# Editing an antibody Fv against a UPF0102 protein

The starting antibody covers a helix and the adjoining loop of UPF0102 protein SAMN04487977_10139, from Spirochaetota. This surface is rich in lysine and arginine, with leucines set among the positive charges.

Target sequence: MNTKQIGDNGENRAVEYLISNGFAIIERNWRTKGGEVDIIAFKNDTIVFVEVKTLPNGTIDMIQRELNYQKRQRIIKTSKRFLLKHRQYSNSYIRFDVIVIDMPGLEPVYHIENAFTE

Starting Fv: VH: EVQLVESGAEVKKPGSSVKVSCKASGYTFSSYAIHWVRQAPGQGLEWMGGIDLRHDLIYYAQKFQGRVTITADESTSTAYMELSSLRSEDTAVYYCARSIDKYDEGMGVWGQGTTVTVSS VL: QSALTQPASVSGSLGQSVTISCTGTSSDVDILEILSWYQQHPGKAPNLMIYEDDRLSGVSNRFSGSKSGNTASLTISGLQAEDEADYYCSSGTLNQPAVFGGGTKLTVL

This is the structural model for those sequences.
């Protein structure tokens, strides 16, 4: 199984998790020149930008290292571009979440709400 | 061929209102935004507001809030802009313009412009 | 003040290059992400020339857009008499889908 197949499996499982928890999926793999957002979801007047990490050999420290300042700034900037293109959400609350897949010691699909802010 | 055809020129008195129409053809009217932009003689372009028919969203520039009303009639593929309490500084050419895509960005198709003259 | 600042005028000689700037002046540093350039000849409606980084169909390759930091630029190479016109940048904020710069009058000498 290659890196793309592992990532696609984790992302699909994150989507199924979000749907089962009452989120509507607005967009997947939103890309700009400067970055990417894996899943964009909506629930309770809140638009949620979700980063998915499949970490079968991972630890908590790896989540923080993967989501460093530069990565967070790229996600925030890419999310702002989405909002400029989809102004129906301009008055919605905004949240940035992480879903961790298959990390030892966590649930198979582990949802971290409000993983970071602007 | 995508086209926007605006209503004819108008001469108005101060204190009255004007309603400019913008008839669209050659595309699915409800799938794009329509913007209203004016230009006073010798001046730059000034965005007044717009309507996104896909999401029933209407935007007004703060300068015109309370004086401008933007509407659309999907059955006739026509957008309207009404400006009330006219003053001499409202003398301008009024353009309608359609977005280039579904994202309300870029004004790819323009009407020919409607000259509105406000004078006693 | 407009959120987008342009010089009032620029000039250039036939065959030379000219650059027109458009600087974001708002606290939203992302205003230039989705920027458009318009050309307007006297008595005519504006004409969209560049949307983001792409020229529209039928627009000469003498026109190019670029951006760096908080400034976008329209460059016109091989200047011709018909390039004499007014040029506007436009973009939007989260609350307003369109804002125009003040416009730049290009004079061809």

H: and L: mark the binder's heavy and light chains, each numbered sequentially, while target residues have no prefix. All structures and binding outcomes here are computed predictions, not measurements. Each candidate is compared with the parent sequence, the best design so far.

At the outset, L:E33 forms salt bridges with K77 and R81, and L:E52 with R81 and K85. L:I34 and L:L94 lie against the helix around L84, while the heavy chain meets K85 through Q88.

1. Relative to the parent sequence, H:Y103Q is predicted to bind better. The CDR-H3 tyrosine rests against K85 and H86, whereas the smaller glutamine only grazes them, so the contacts do not explain the gain. The edit is kept.

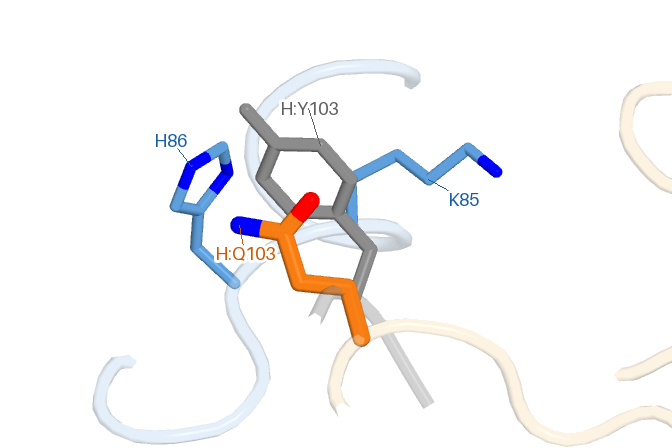
H:Y103Q beside K85 and H86, with the old side chain gray, the new one orange and target residues blue. Here and below, any dashes link polar atoms that lie close in one sampled model; some don't hold up in repeat predictions, and the text doesn't count them.

2. What H:H55N/H:Q103D does is reduce predicted binding. In the parent, H:H55 of CDR-H2 leans on Q88 and hydrogen-bonds to it, while H:Q103 brushes K85 and H86. The candidate cannot be placed reliably, and neither edit can be blamed alone. Both are dropped.

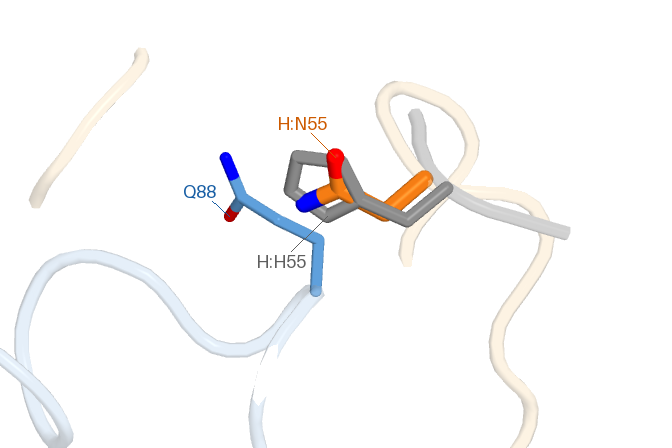
H:H55N beside Q88.

3. Consider L:L35V, which is expected to leave binding about the same. Neither leucine nor the shorter valine keeps contact with the target from this CDR-L1 position. Leucine stays.

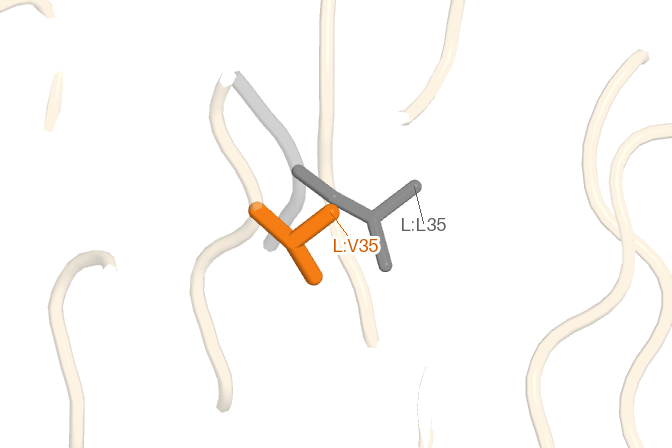
L:L35V, with no target residue near enough to draw.

4. For L:Q96E, predicted binding is down. The CDR-L3 glutamine lightly touches R87, so an acid might seem a natural partner. The candidate has no dependable pose, however, leaving the loss unexplained. Glutamine stays.

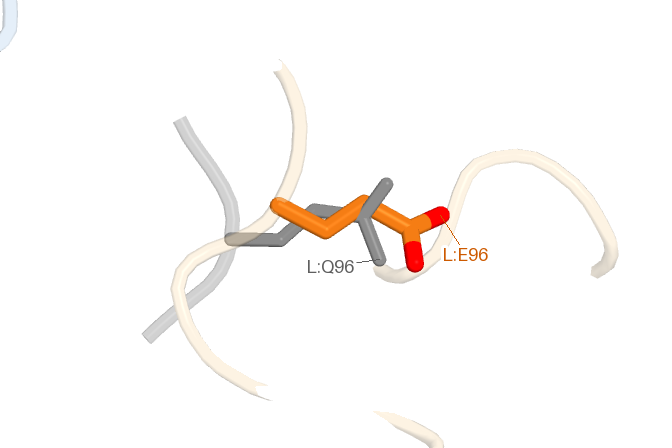
L:Q96E laid onto the parent's pose, with no target residue near enough to draw.

5. The L:D30Y/L:G92W candidate looks, in the model, like a far worse binder than the parent sequence. L:D30 of CDR-L1 lies against K80 in a salt bridge, and L:G92 of CDR-L3 skirts L84 and R87. The new placement is uncertain, but tyrosine cannot supply that charge, and tryptophan may crowd the interface. Neither is kept.

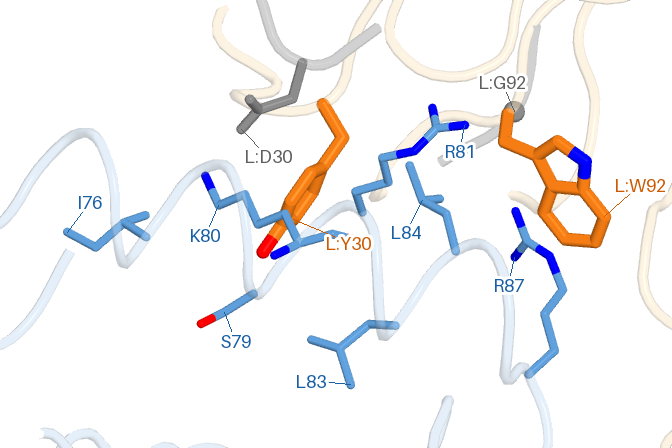
L:D30Y/L:G92W laid onto the parent's pose, near K80, R81, L83, L84 and R87.

6. H:E105Y/L:G92D is predicted to render the binder more potent than the parent sequence. In CDR-H3, H:E105 by now scarcely reaches R87, whereas tyrosine packs against it, as aromatic rings often do with arginine. L:D92, like glycine, only skims L84 and R87, but adds negative charge near a basic surface. Elsewhere, L:D30 and L:E33 gain salt bridges to K77, and L:P97 loses its packing against R87. Either edit could be responsible, and both carry forward.

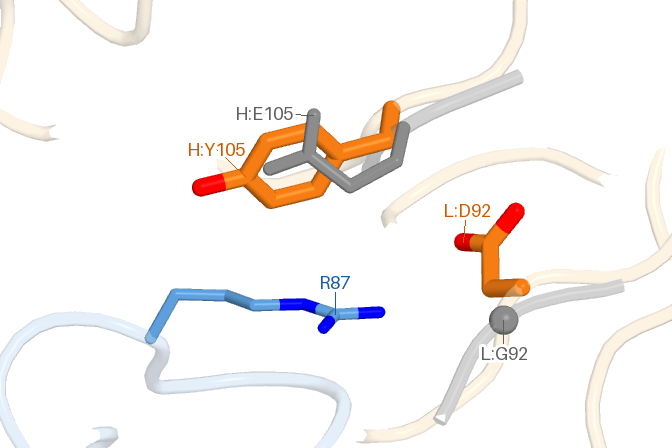
H:E105Y/L:G92D beside R87.

7. Relative to the parent sequence, H:L57W/L:D92S is expected to bind worse. The CDR-H2 leucine rests on R87, but tryptophan meets I26 instead, and the whole pose shifts. L:S92 gains a backbone hydrogen bond with R87, and the heavy chain makes new polar contacts with I26 and E27. These apparently fail to repay the loss of H:H55 against Q88, H:Y105 against R87 and the H:Y59 hydrogen bond to S90. The parent stands.

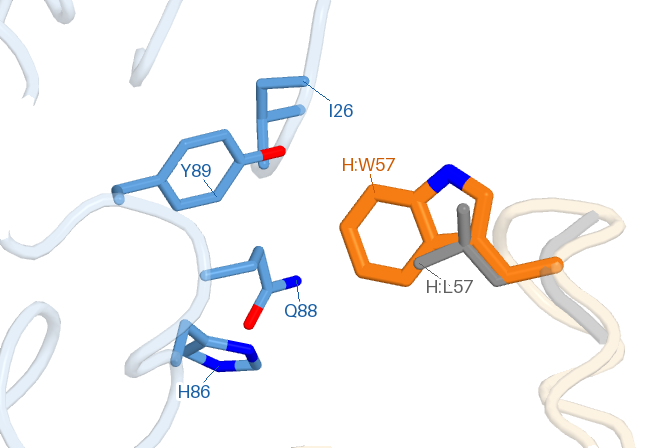
H:L57W near I26, H86, Q88 and Y89, with the parent laid onto the new pose.

8. What L:Y51L/L:D53N does is sharply reduce predicted binding. The framework residue L:Y51 has only marginal contact with K85, while L:D53 of CDR-L2 forms a salt bridge with K33. Neutralizing that acid is a plausible cost, but the edits come together and yield no trustworthy pose. Both are discarded.

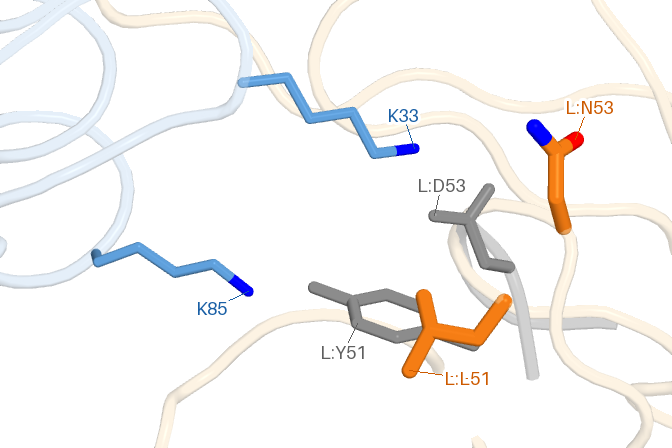
L:Y51L/L:D53N laid onto the parent's pose, beside K33 and K85.

9. The prediction for H:H55S is that binding is down. Histidine sits against Q88, which the short serine hardly reaches. H:Y59 and L:P97 settle against R87, but the H:Y59 bond to S90 and the L:D30 bridge to K77 disappear. This position seems to need more surface than serine offers, and the edit is dropped.

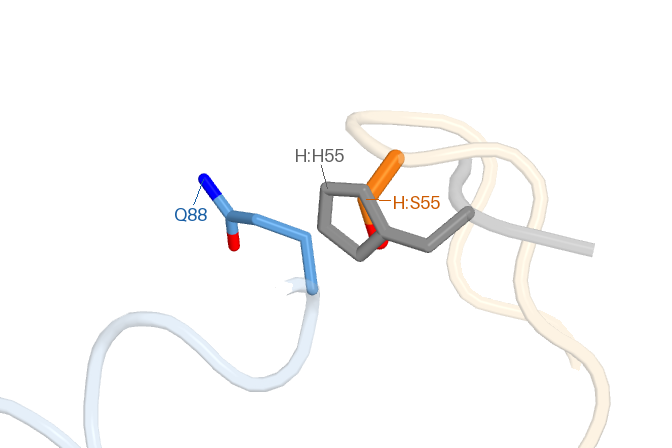
H:H55S beside Q88.

10. Consider H:H55F, which improves computed binding. Phenylalanine preserves histidine's packing against Q88 and extends it to R87. The larger, nonpolar ring probably suits the carbon-rich stems of these side chains. The edit joins the parent sequence.

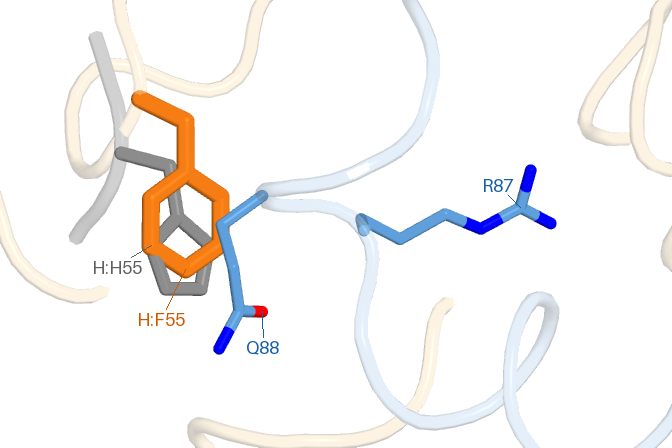
H:H55F beside R87 and Q88.

11. The H:Y59K/L:L94W candidate is modelled as a far worse binder than the parent sequence. In CDR-H2, lysine trades the tyrosine's hydrogen bond to S90 for one to N91. In CDR-L3, tryptophan keeps the leucine's contact with L83 but exchanges L84 for I94, and neighboring L:T93 loses its backbone hydrogen bond with R87. The bulky ring may unseat this loop, though its effect is not isolated. Neither edit is kept.

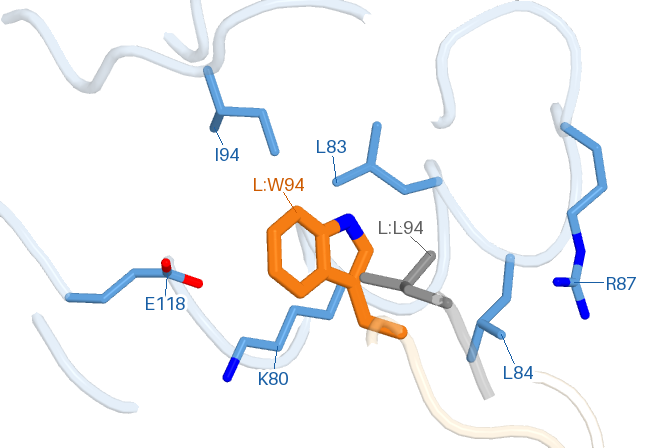
L:L94W among K80, L83, L84, R87, I94 and E118.

12. H:G106A is expected to leave the binder about as potent as the parent sequence. Neither residue engages the target steadily from this CDR-H3 position. Elsewhere, H:Q103 gains contact with K85 and L:D28 pairs with K80, while L:E33 loses its bridge to K77. Glycine stays.

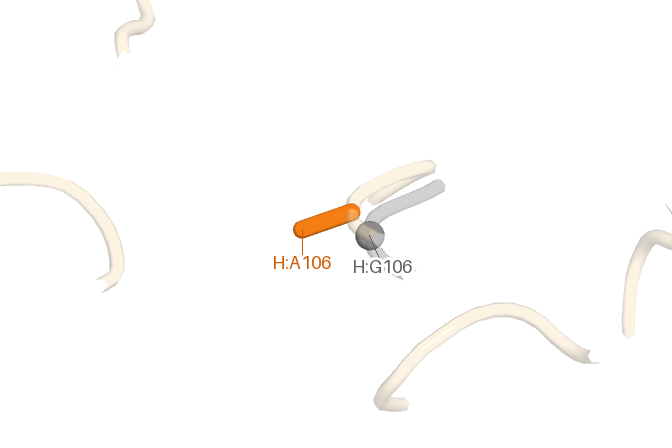
H:G106A, with no target residue near enough to draw.

13. Relative to the parent sequence, H:F55N/H:Y59K is predicted to bind worse. Asparagine still meets Q88 but gives up the ring's packing against R87. Lysine merely brushes S90 and N91, where tyrosine hydrogen-bonds to S90. Either loss could loosen the hold on the target loop, and the parent stands.

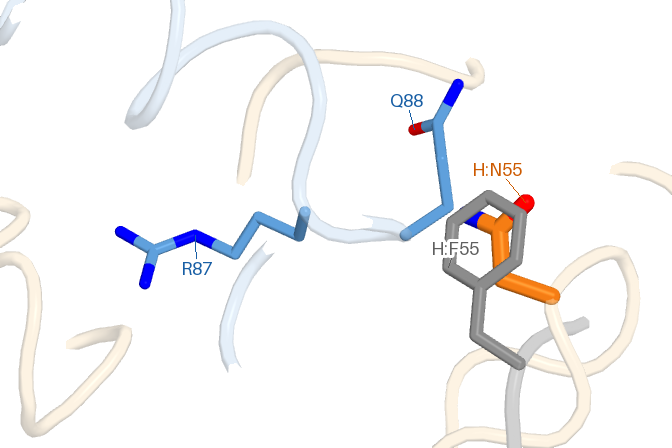
H:F55N beside R87 and Q88.

14. What H:D101G/L:P97F does is boost predicted binding. Neither aspartate nor glycine holds the target from CDR-H3, and phenylalanine, like proline, only grazes R87 from CDR-L3. The gains appear elsewhere: H:Q103 packs against K85 and hydrogen-bonds to H86, and L:L94 reaches K80. One or both edits may act indirectly, by changing how the loops settle. Both carry forward.

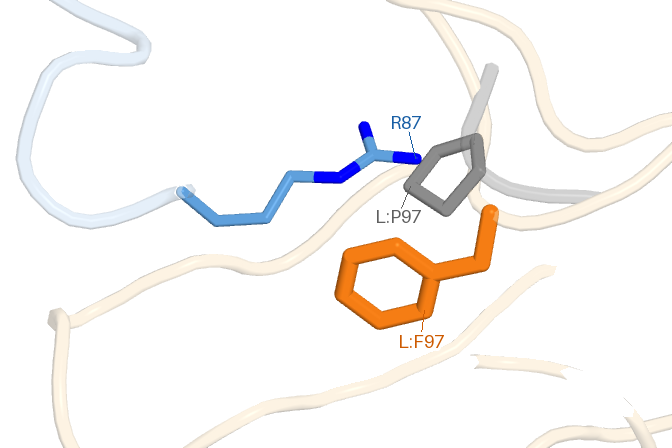
L:P97F beside R87.

15. Consider L:T93K, which leaves computed binding roughly unchanged. The hydrogen bond with R87 involves the backbone and survives the swap, although H:Y59 loses its bond to S90. Threonine stays.

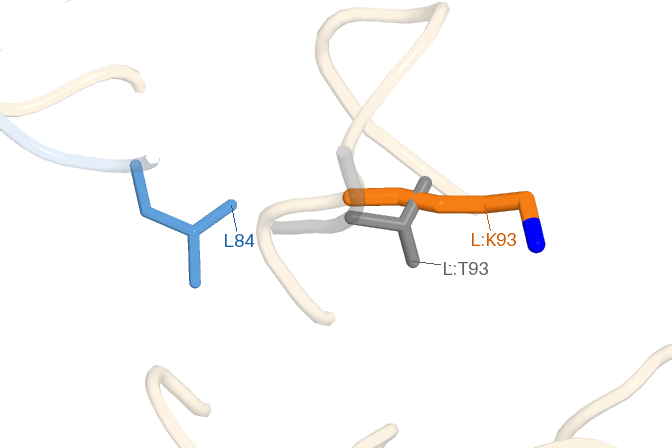
L:T93K beside L84.

16. For L:T93Q, predicted binding is essentially flat. Again the backbone bond with R87 persists and the H:Y59 bond to S90 goes. Similar results with charged and neutral replacements suggest that the main chain matters most here. The edit is not kept.

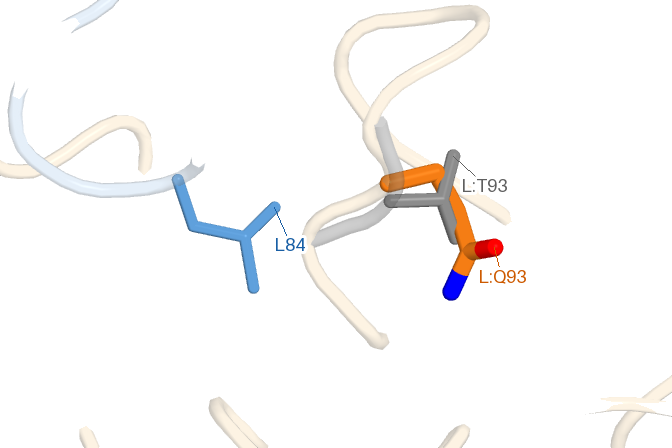
L:T93Q beside L84.

17. The H:Q103Y candidate looks, in the model, like neither a better nor a worse binder than the parent sequence. Glutamine lies against K85 and hydrogen-bonds to H86, while tyrosine packs against both. H:Y59 and L:F97 also gain contacts with R87, and L:Y51 with K85. Glutamine stays, but its earlier advantage apparently depends on the surrounding sequence.

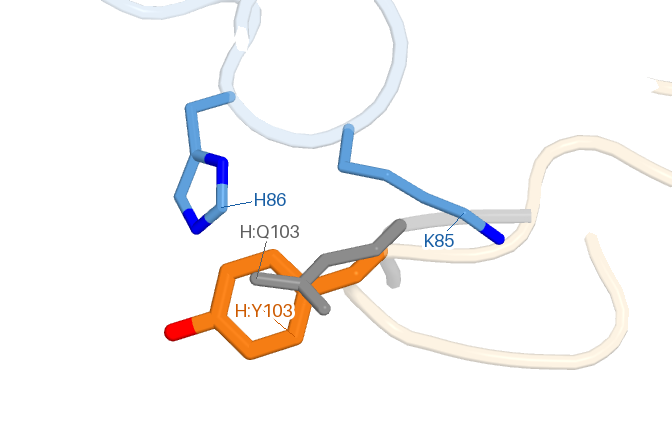
H:Q103Y beside K85 and H86.

The best design overall is candidate 14, which carries H:H55F/H:D101G/H:Y103Q/H:E105Y/L:G92D/L:P97F. It is predicted to bind far better than the starting Fv, with moderate confidence in the modelled interface.

Final Fv: VH: EVQLVESGAEVKKPGSSVKVSCKASGYTFSSYAIHWVRQAPGQGLEWMGGIDLRFDLIYYAQKFQGRVTITADESTSTAYMELSSLRSEDTAVYYCARSIGKQDYGMGVWGQGTTVTVSS VL: QSALTQPASVSGSLGQSVTISCTGTSSDVDILEILSWYQQHPGKAPNLMIYEDDRLSGVSNRFSGSKSGNTASLTISGLQAEDEADYYCSSDTLNQFAVFGGGTKLTVL

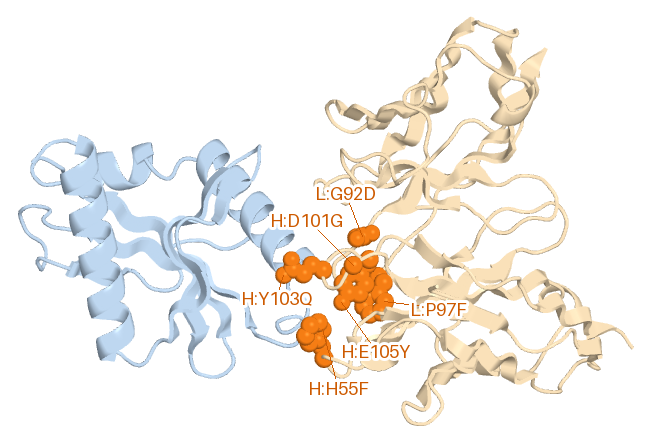
The final complex, with the target pale blue, the binder pale orange and side chains that differ from the start as orange spheres.

Along the target helix, the predictions favor acids around a nonpolar center. L:D30 pairs with K77 and K80, L:E33 with K77 and R81, L:E52 with R81 and K85, and H:D104 with K85. Among them, the aliphatic L:I34 and L:L94 cover the patch at L83 and L84.

At the target loop, they favor packing around R87 and Q88. The clearest case is an aromatic ring at H:55, where phenylalanine outperforms histidine and serine falls short. H:L57 and H:Y105 also rest against R87, and H:Y59 hydrogen-bonds to S90, though none is tested alone. H:103 accepts glutamine or tyrosine in the final setting, and L:93 tolerates threonine, lysine or glutamine.

The predictions disfavor small polar residues at H:55 and glutamate at L:96, so a basic target does not welcome acid everywhere. Paired edits also warn, less conclusively, against removing the charges of L:D30 and L:D53, placing lysine at H:59, or introducing tryptophan at H:57, L:92 or L:94.